Scientist: The target is a bacterial anti-sigma regulatory factor, a Ser/Thr protein kinase: MSLENFSHSEKKDFLVSSASLKDVRAFSRDVFEKFKIDEDLREELVLAIAEAAQNIVKHAYKDMPDTQDKMVVRISCNDDVLEISFFDKGKPVEKSKVKHRAIDDIKPGGLGTFFIQQIMDSINFEPGKEPWINNLVLTKKLKN

The starting minibinder has 63 residues: MEIAKVMLLPSEEPGNYYLIVFYFEGDELESAVFEIKKGEPHPDLSDLPPEIREKVREWLRNR

In silico complex, binder last:
């Protein structure tokens, strides 16, 4: 860990829409560059973030396709642990349905969660704190 | 359309692999999975958009 990367945190709001996914990726790349994340890991993390944001759009807001709500993406790095948090006001997510799945059980089109699980060390869905309904937290250990 | 990531992972049977393809269709990330058995994908790659399918075949030839 270099001194330049110690205790970093960045966040940004995005309209809950597929049209925002390009901007989510660009924000993530800029943050990971500032945090000096390894280039190979950087692009995998960007894809994991894009998939997680797409899941919010497609699932938490499934019944609200014309929403003007925003979601927040927060990327933090403390003590060699990368934390990526998403906050939204969509439908509550059931924690018991977010489990690691064997690839043999994954249907086409459902591979995004599997991909996130291959990149990240943990995926936790938490109830959001007011004013948020959902808080998805992804973590990755960058070092021992 | 643009390939985002191609993964080739060993399956549970020796000599077989999962081929996982992530690609962008406009702003959205799409995915597909195939199992390579005896060097052949199942289902076949024709389920991918034509331009993605050709890029995946090239990726497989060059790995």
């Amino acid at each position: 860990m270099s001194l330049e990367n110690f205790s970093h945190s960045e966040k940004k709001d995005f309209l809950v829409s597929s049209a925002s996914l390009k901007d989510v990726r660009a924000f993530s790349r800029d943050v990971f560059e500032k945090f000096k994340i390894d280039e190979d890991l950087r692009e995998e993390l960007v894809l994991a973030i894009a998939e997680a944001a797409q899941n919010i759009v497609k699932h938490a807001y499934k019944d609200m396709p014309d929403t003007q709500d925003k979601m927040v993406v927060r990327i933090s790095c403390n003590d060699d642990v990368l934390e990526i948090s998403f906050f939204d006001k969509g439908k509550p997510v059931e924690k018991s349905k977010v489990k690691h799945r064997a690839i043999d059980d994954i249907k086409p089109g459902g591979l995004g969660t599997f991909f996130i699980q291959q990149i990240m060390d943990s995926i936790n869905f938490e109830p959001g704190k007011e004013p948020w309904i959902n808080n998805l937290v992804l973590t990755k250990k960058l070092k021992n | 359309m643009e390939i985002a990531k191609v993964m080739l992972l060993p399956s549970e049977e020796p000599g077989n692999y999962y081929l996982i393809v992530f690609y962008f269709e406009g702003d959205e990330l799409e995915s597909a999975v195939f199992e390579i058995k005896k060097g052949e994908p199942h289902p076949d790659l024709s389920d991918l958009p034509p331009e993605i399918r050709e890029k995946v075949r090239e990726w497989l030839r060059n790995r």

Where do they meet?

Colleague: Three binder strands and their loops lie against target helices and a loop. The target offers hydrophobic Leu47, Leu111, Phe114 and Phe115, alongside charged Arg25, Glu44, Glu51, Lys58 and Asp104. All structures and binding effects here are computed, not measured.

Scientist: Binder Val33 touches target Pro108 and Leu111. What is your best estimate for p.Val33Leu?

Colleague: It strengthens binding greatly, by this estimate, and becomes the parent sequence, the basis for subsequent candidates. Leu33 touches target Leu111. Its longer side chain may fit better, though the contacts don't explain so large a gain.

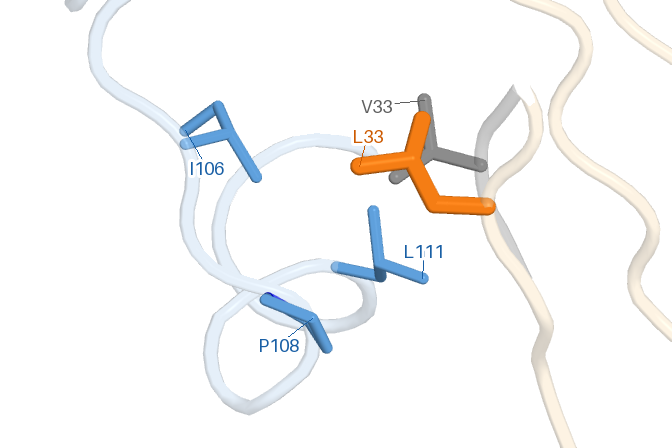
The p.Val33Leu substitution, old side chain gray and new orange, with target Ile106, Pro108 and Leu111 in blue. In every panel, a dashed line is a polar contact in that particular model; the discussion ignores those that don't recur across predictions.

Scientist: Binder Met7 rests on target Phe115. With p.Met7Ser as the only difference, would binding remain the same?

Colleague: No, it is predicted to decrease. Ser7 makes no lasting target contact, probably being too short and polar to cover that ring.

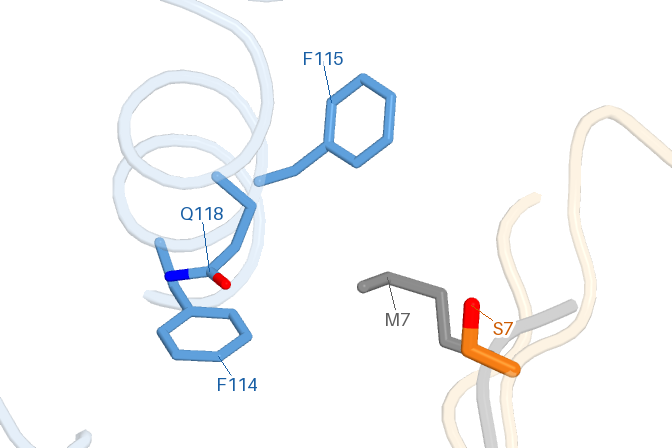
Binder p.Met7Ser with target Phe114, Phe115 and Gln118.

Scientist: Binder Phe24 meets target Arg25, while Ala32 grazes target Leu111. How does p.Phe24Ile + p.Ala32Lys compare?

Colleague: It probably outperforms the parent sequence, and both substitutions carry forward. Those contacts persist, while binder Glu12 gains a backbone hydrogen bond to target Asp104 and binder Leu29 reaches target Ala50. This pair alone cannot apportion credit.

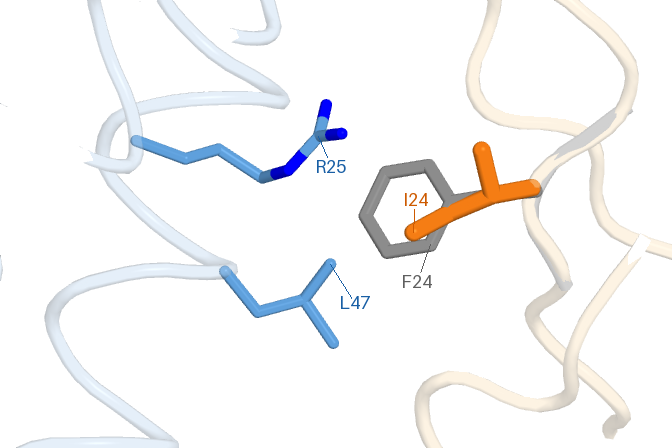
Binder p.Phe24Ile with target Arg25 and Leu47.

Scientist: Binder Phe22 sits against target Leu47, Leu111 and Phe115. What does p.Phe22Trp do to complex formation?

Colleague: It is predicted to be disfavoured. Trp22 hydrogen-bonds to target Glu51 but loses Leu47, suggesting that the larger ring fits this hydrophobic patch less well.

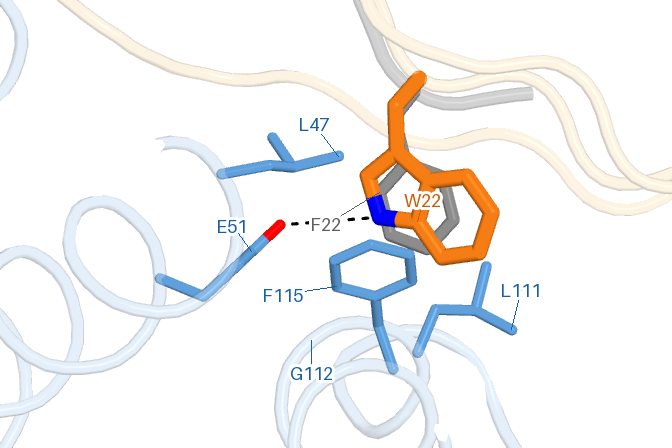
Binder p.Phe22Trp with target Leu47, Glu51, Leu111 and Phe115.

Scientist: Binder Glu28 hydrogen-bonds to target Ser18 and forms a salt bridge with Lys58; binder Ser31 touches target Leu111. Does p.Glu28Tyr + p.Ser31Tyr strengthen binding?

Colleague: No, predicted binding weakens. Both tyrosines find new contacts, but the salt bridge disappears, and binder Ile20 and Phe22 lose target Leu111. The added bulk may disrupt existing packing.

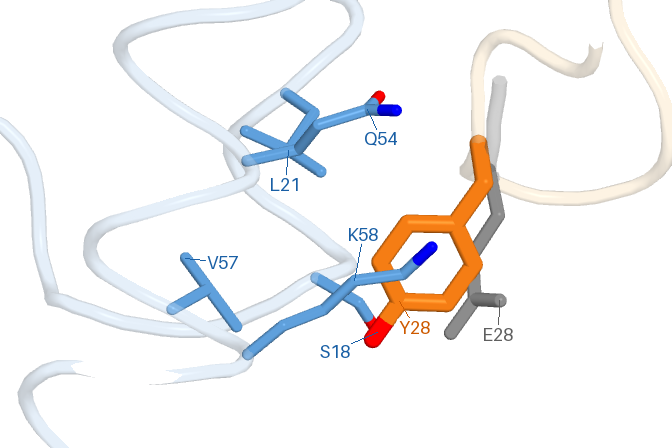
Binder p.Glu28Tyr with target Ser18, Leu21, Gln54 and Lys58.

Scientist: Binder Pro10 skims target Ile103, and loop residue Asp27 lies against target Ser18 and Ala19. Would p.Pro10Thr + p.Asp27Arg leave binding unaffected?

Colleague: No, it is expected to drop sharply. Both positions keep their contacts, though binder Leu29 loses target Ala50. Repulsion between the new arginine and target Arg25 is plausible, but so is a backbone change from replacing proline.

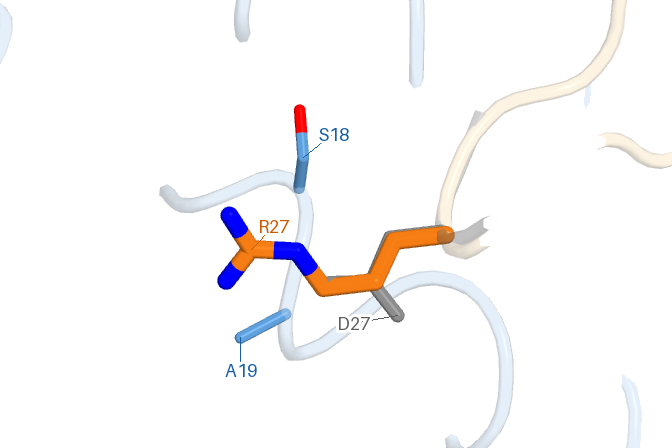
Binder p.Asp27Arg with target Ser18 and Ala19.

Scientist: Binder Tyr18 touches target Ile103 and hydrogen-bonds to Asp104; binder Ile20 meets target Leu111 and Phe114. Does p.Tyr18Phe + p.Ile20Leu strengthen, weaken or preserve binding?

Colleague: It preserves it, by this estimate, and the parent sequence stays. Packing at both positions survives, and binder Ser11 now hydrogen-bonds to target Asp104, perhaps compensating for the missing hydroxyl.

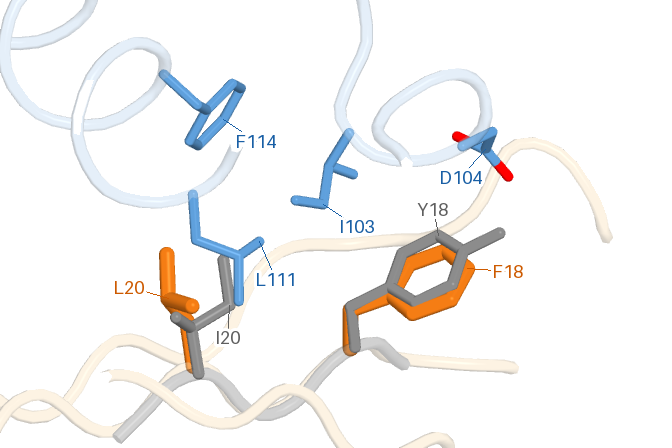
Binder p.Tyr18Phe + p.Ile20Leu with target Ile103, Asp104, Leu111 and Phe114.

Scientist: Binder Ser11, in a loop, only brushes target Asp104. Would binding remain the same with p.Ser11Arg?

Colleague: No, it is predicted to increase, making this the new parent sequence. Arg11 also hardly touches target Asp104, so longer-range charge attraction may contribute. Binder Leu29 gains packing against target Gln54 too.

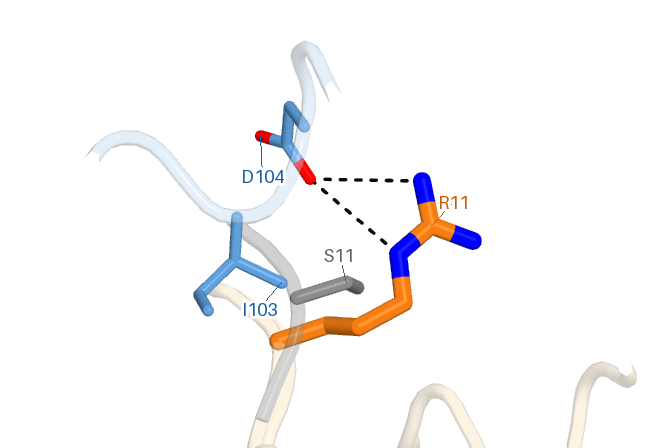
Binder p.Ser11Arg with target Ile103 and Asp104.

Scientist: How do you rate p.Phe22Asp, at the binder ring contacting target Leu47, Leu111 and Phe115?

Colleague: It probably underperforms the parent sequence by far. No reliable bound arrangement emerges, so its contacts are unknown. Burying a carboxylate among hydrophobic side chains would likely be costly.

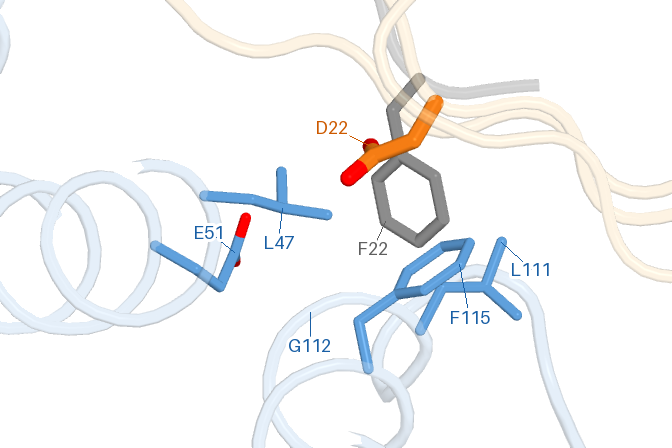
Binder p.Phe22Asp with target Leu47, Glu51, Leu111 and Phe115.

Scientist: Binder Leu9 touches target Phe114. Binder Leu29 nestles among target Leu47, Ala50, Glu51 and Gln54, with a backbone hydrogen bond to Gln54. What is your prediction for p.Leu9Val + p.Leu29Lys?

Colleague: Complex formation is predicted to be strongly disfavoured. Val9 keeps target Phe114 and adds Ile103, while Lys29 forms a salt bridge with target Glu51. That may not repay stripping water from lysine, although either substitution could contribute.

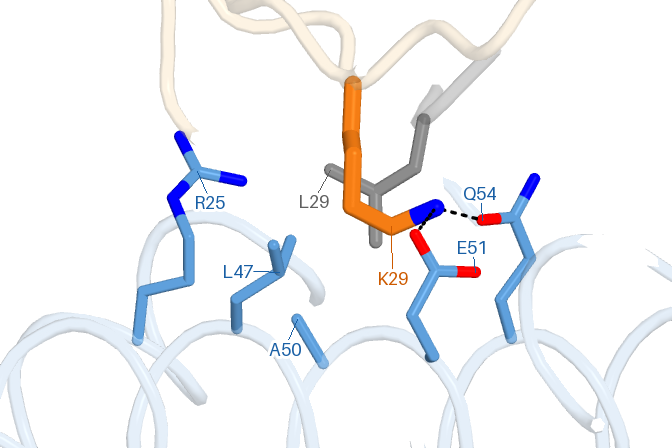
Binder p.Leu29Lys with target Leu47, Ala50, Glu51 and Gln54.

Scientist: Binder Glu12 lies near target Asp104, another negative charge. Does p.Glu12Lys strengthen binding?

Colleague: No, modelled binding stays about the same, so Glu12 remains. Lys12 contacts target Asp104, but surrounding water may screen the charge at this loop position.

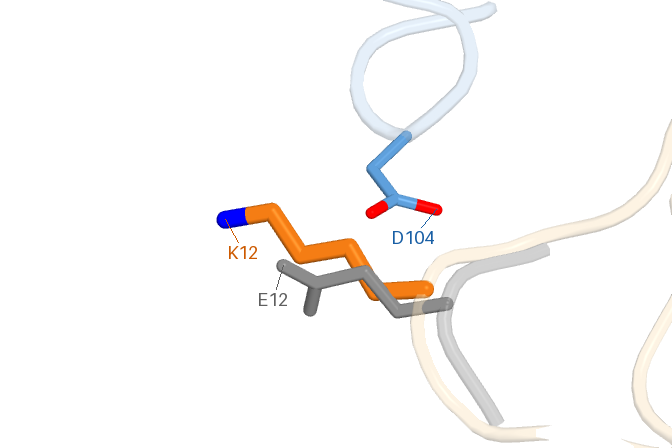
Binder p.Glu12Lys with target Asp104.

Scientist: Binder Ile24 leans on target Arg25. Is it true that the reversion p.Ile24Phe leaves binding unaffected?

Colleague: No, computed binding drops, which supports isoleucine in its own right. Phe24 still meets target Arg25, but binder Phe22 loses target Leu47, and binder Leu29 loses packing on target Ala50 and Gln54. The ring may crowd its neighbours.

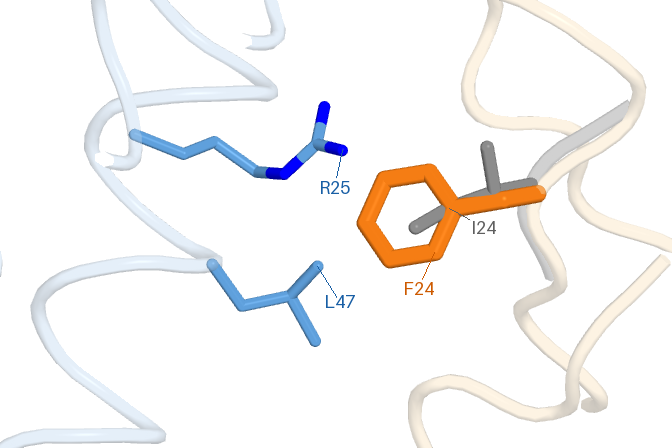
Binder p.Ile24Phe with target Arg25 and Leu47.

Scientist: Binder Lys5 forms a salt bridge with target Glu44 and touches Leu47 and Phe115. Binder Tyr18 now meets target Ile103 and Ile106. What is your estimate for p.Lys5Ile + p.Tyr18Phe?

Colleague: Binding weakens greatly, by this estimate. Both positions retain their packing, but isoleucine cannot form the salt bridge. That loss is the likelier cause, since p.Tyr18Phe appears tolerated alongside p.Ile20Leu, though neither substitution is isolated.

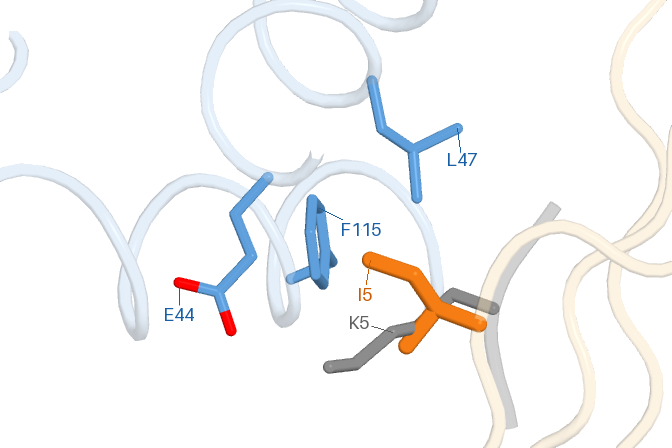
Binder p.Lys5Ile with target Glu44, Leu47 and Phe115.

Scientist: Binder Leu29 contacts target Leu47, Ala50, Glu51 and Gln54, whereas binder Lys32 scarcely reaches target Leu111. Would binding remain the same with p.Leu29Met + p.Lys32Arg?

Colleague: No, it is expected to decrease. Met29 keeps its backbone hydrogen bond but packs only against target Glu51, and Arg32 stays peripheral. Leucine's branched shape may fit better, though the pair leaves the cause uncertain.

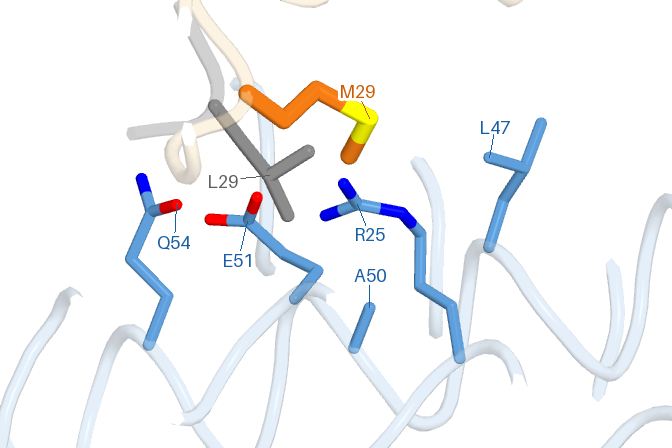
Binder p.Leu29Met with target Leu47, Ala50, Glu51 and Gln54.

Scientist: How does the reversion p.Lys32Ala compare, at that glancing contact with target Leu111?

Colleague: It probably underperforms the parent sequence, so lysine itself seems useful. Ala32 is just as peripheral, and its contacts don't explain the difference.

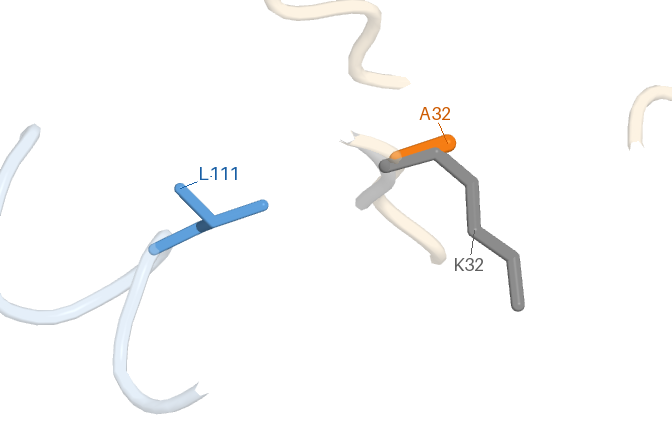
Binder p.Lys32Ala with target Leu111.

Scientist: What about p.Leu29Tyr alone, where the binder's leucine meets target Leu47, Ala50, Glu51 and Gln54?

Colleague: Complex formation is predicted to be heavily disfavoured. Tyr29 reaches target Arg25, but binder Ile24 loses that contact and binder Ala4 loses target Leu47. The ring is probably too bulky here.

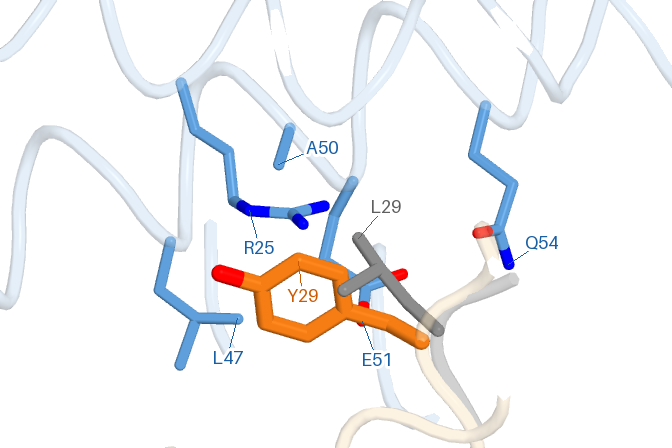
Binder p.Leu29Tyr with target Arg25, Leu47, Ala50, Glu51 and Gln54.

Scientist: Binder Phe22 still rests on target Leu47, Leu111 and Phe115. Does p.Phe22Tyr strengthen binding?

Colleague: No, predicted binding gets weaker. Tyr22 hydrogen-bonds to the backbone of target Leu111 but loses Leu47. As with tryptophan, a polar contact apparently fails to replace hydrophobic fit.

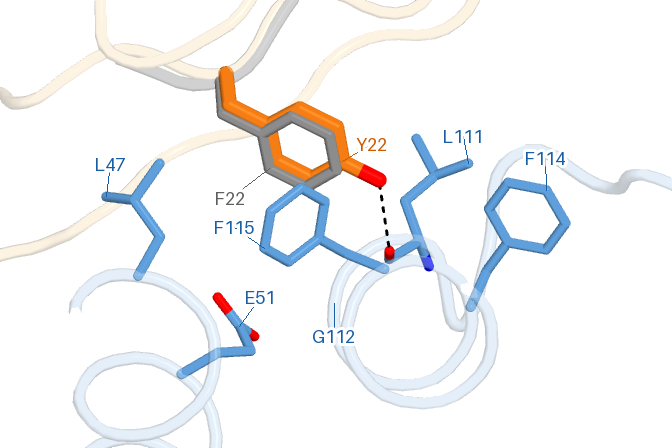
Binder p.Phe22Tyr with target Leu47, Leu111 and Phe115.

Scientist: Which candidate ranks highest overall?

Colleague: The one carrying p.Ser11Arg + p.Phe24Ile + p.Ala32Lys + p.Val33Leu, with a confidently modelled interface and far better predicted binding than the start: MEIAKVMLLPREEPGNYYLIVFYIEGDELESKLFEIKKGEPHPDLSDLPPEIREKVREWLRNR

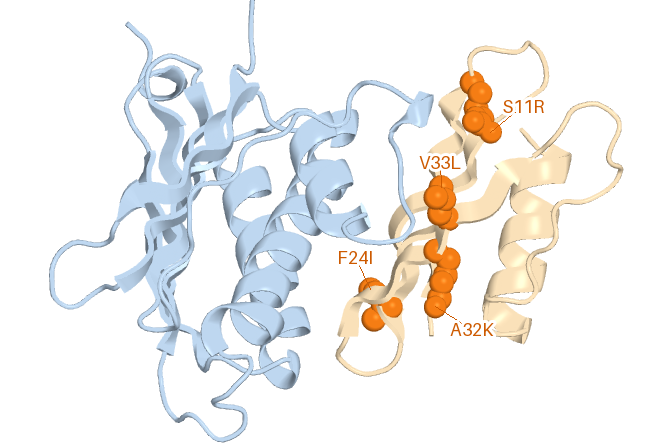
The final complex, target pale blue and binder pale orange, with side chains that differ from the start as orange spheres.

Scientist: So what does this target want from a binder?

Colleague: The predictions favour a closely fitted hydrophobic centre: binder Phe22 against target Leu47, Leu111 and Phe115, binder Leu29 against the target helix bearing Ala50, and binder Met7 on target Phe115. Around it, they prefer binder Leu33 to valine beside target Leu111, and binder Ile24 to phenylalanine beside target Arg25.

At the edges, they favour positive Arg11 and Lys32 on the binder. Paired substitutions suggest, less firmly, keeping binder Lys5 opposite target Glu44, binder Glu28 opposite target Lys58, and binder Asp27 beside target Ser18. Binder position 12 tolerates lysine, and positions 18 and 20 accept conservative changes together.

They argue against shrinking binder Met7 to serine, putting charge in the centre, or enlarging binder positions 22 and 29. An extra hydrogen bond at position 22 is not predicted to repay the hydrophobic packing it displaces.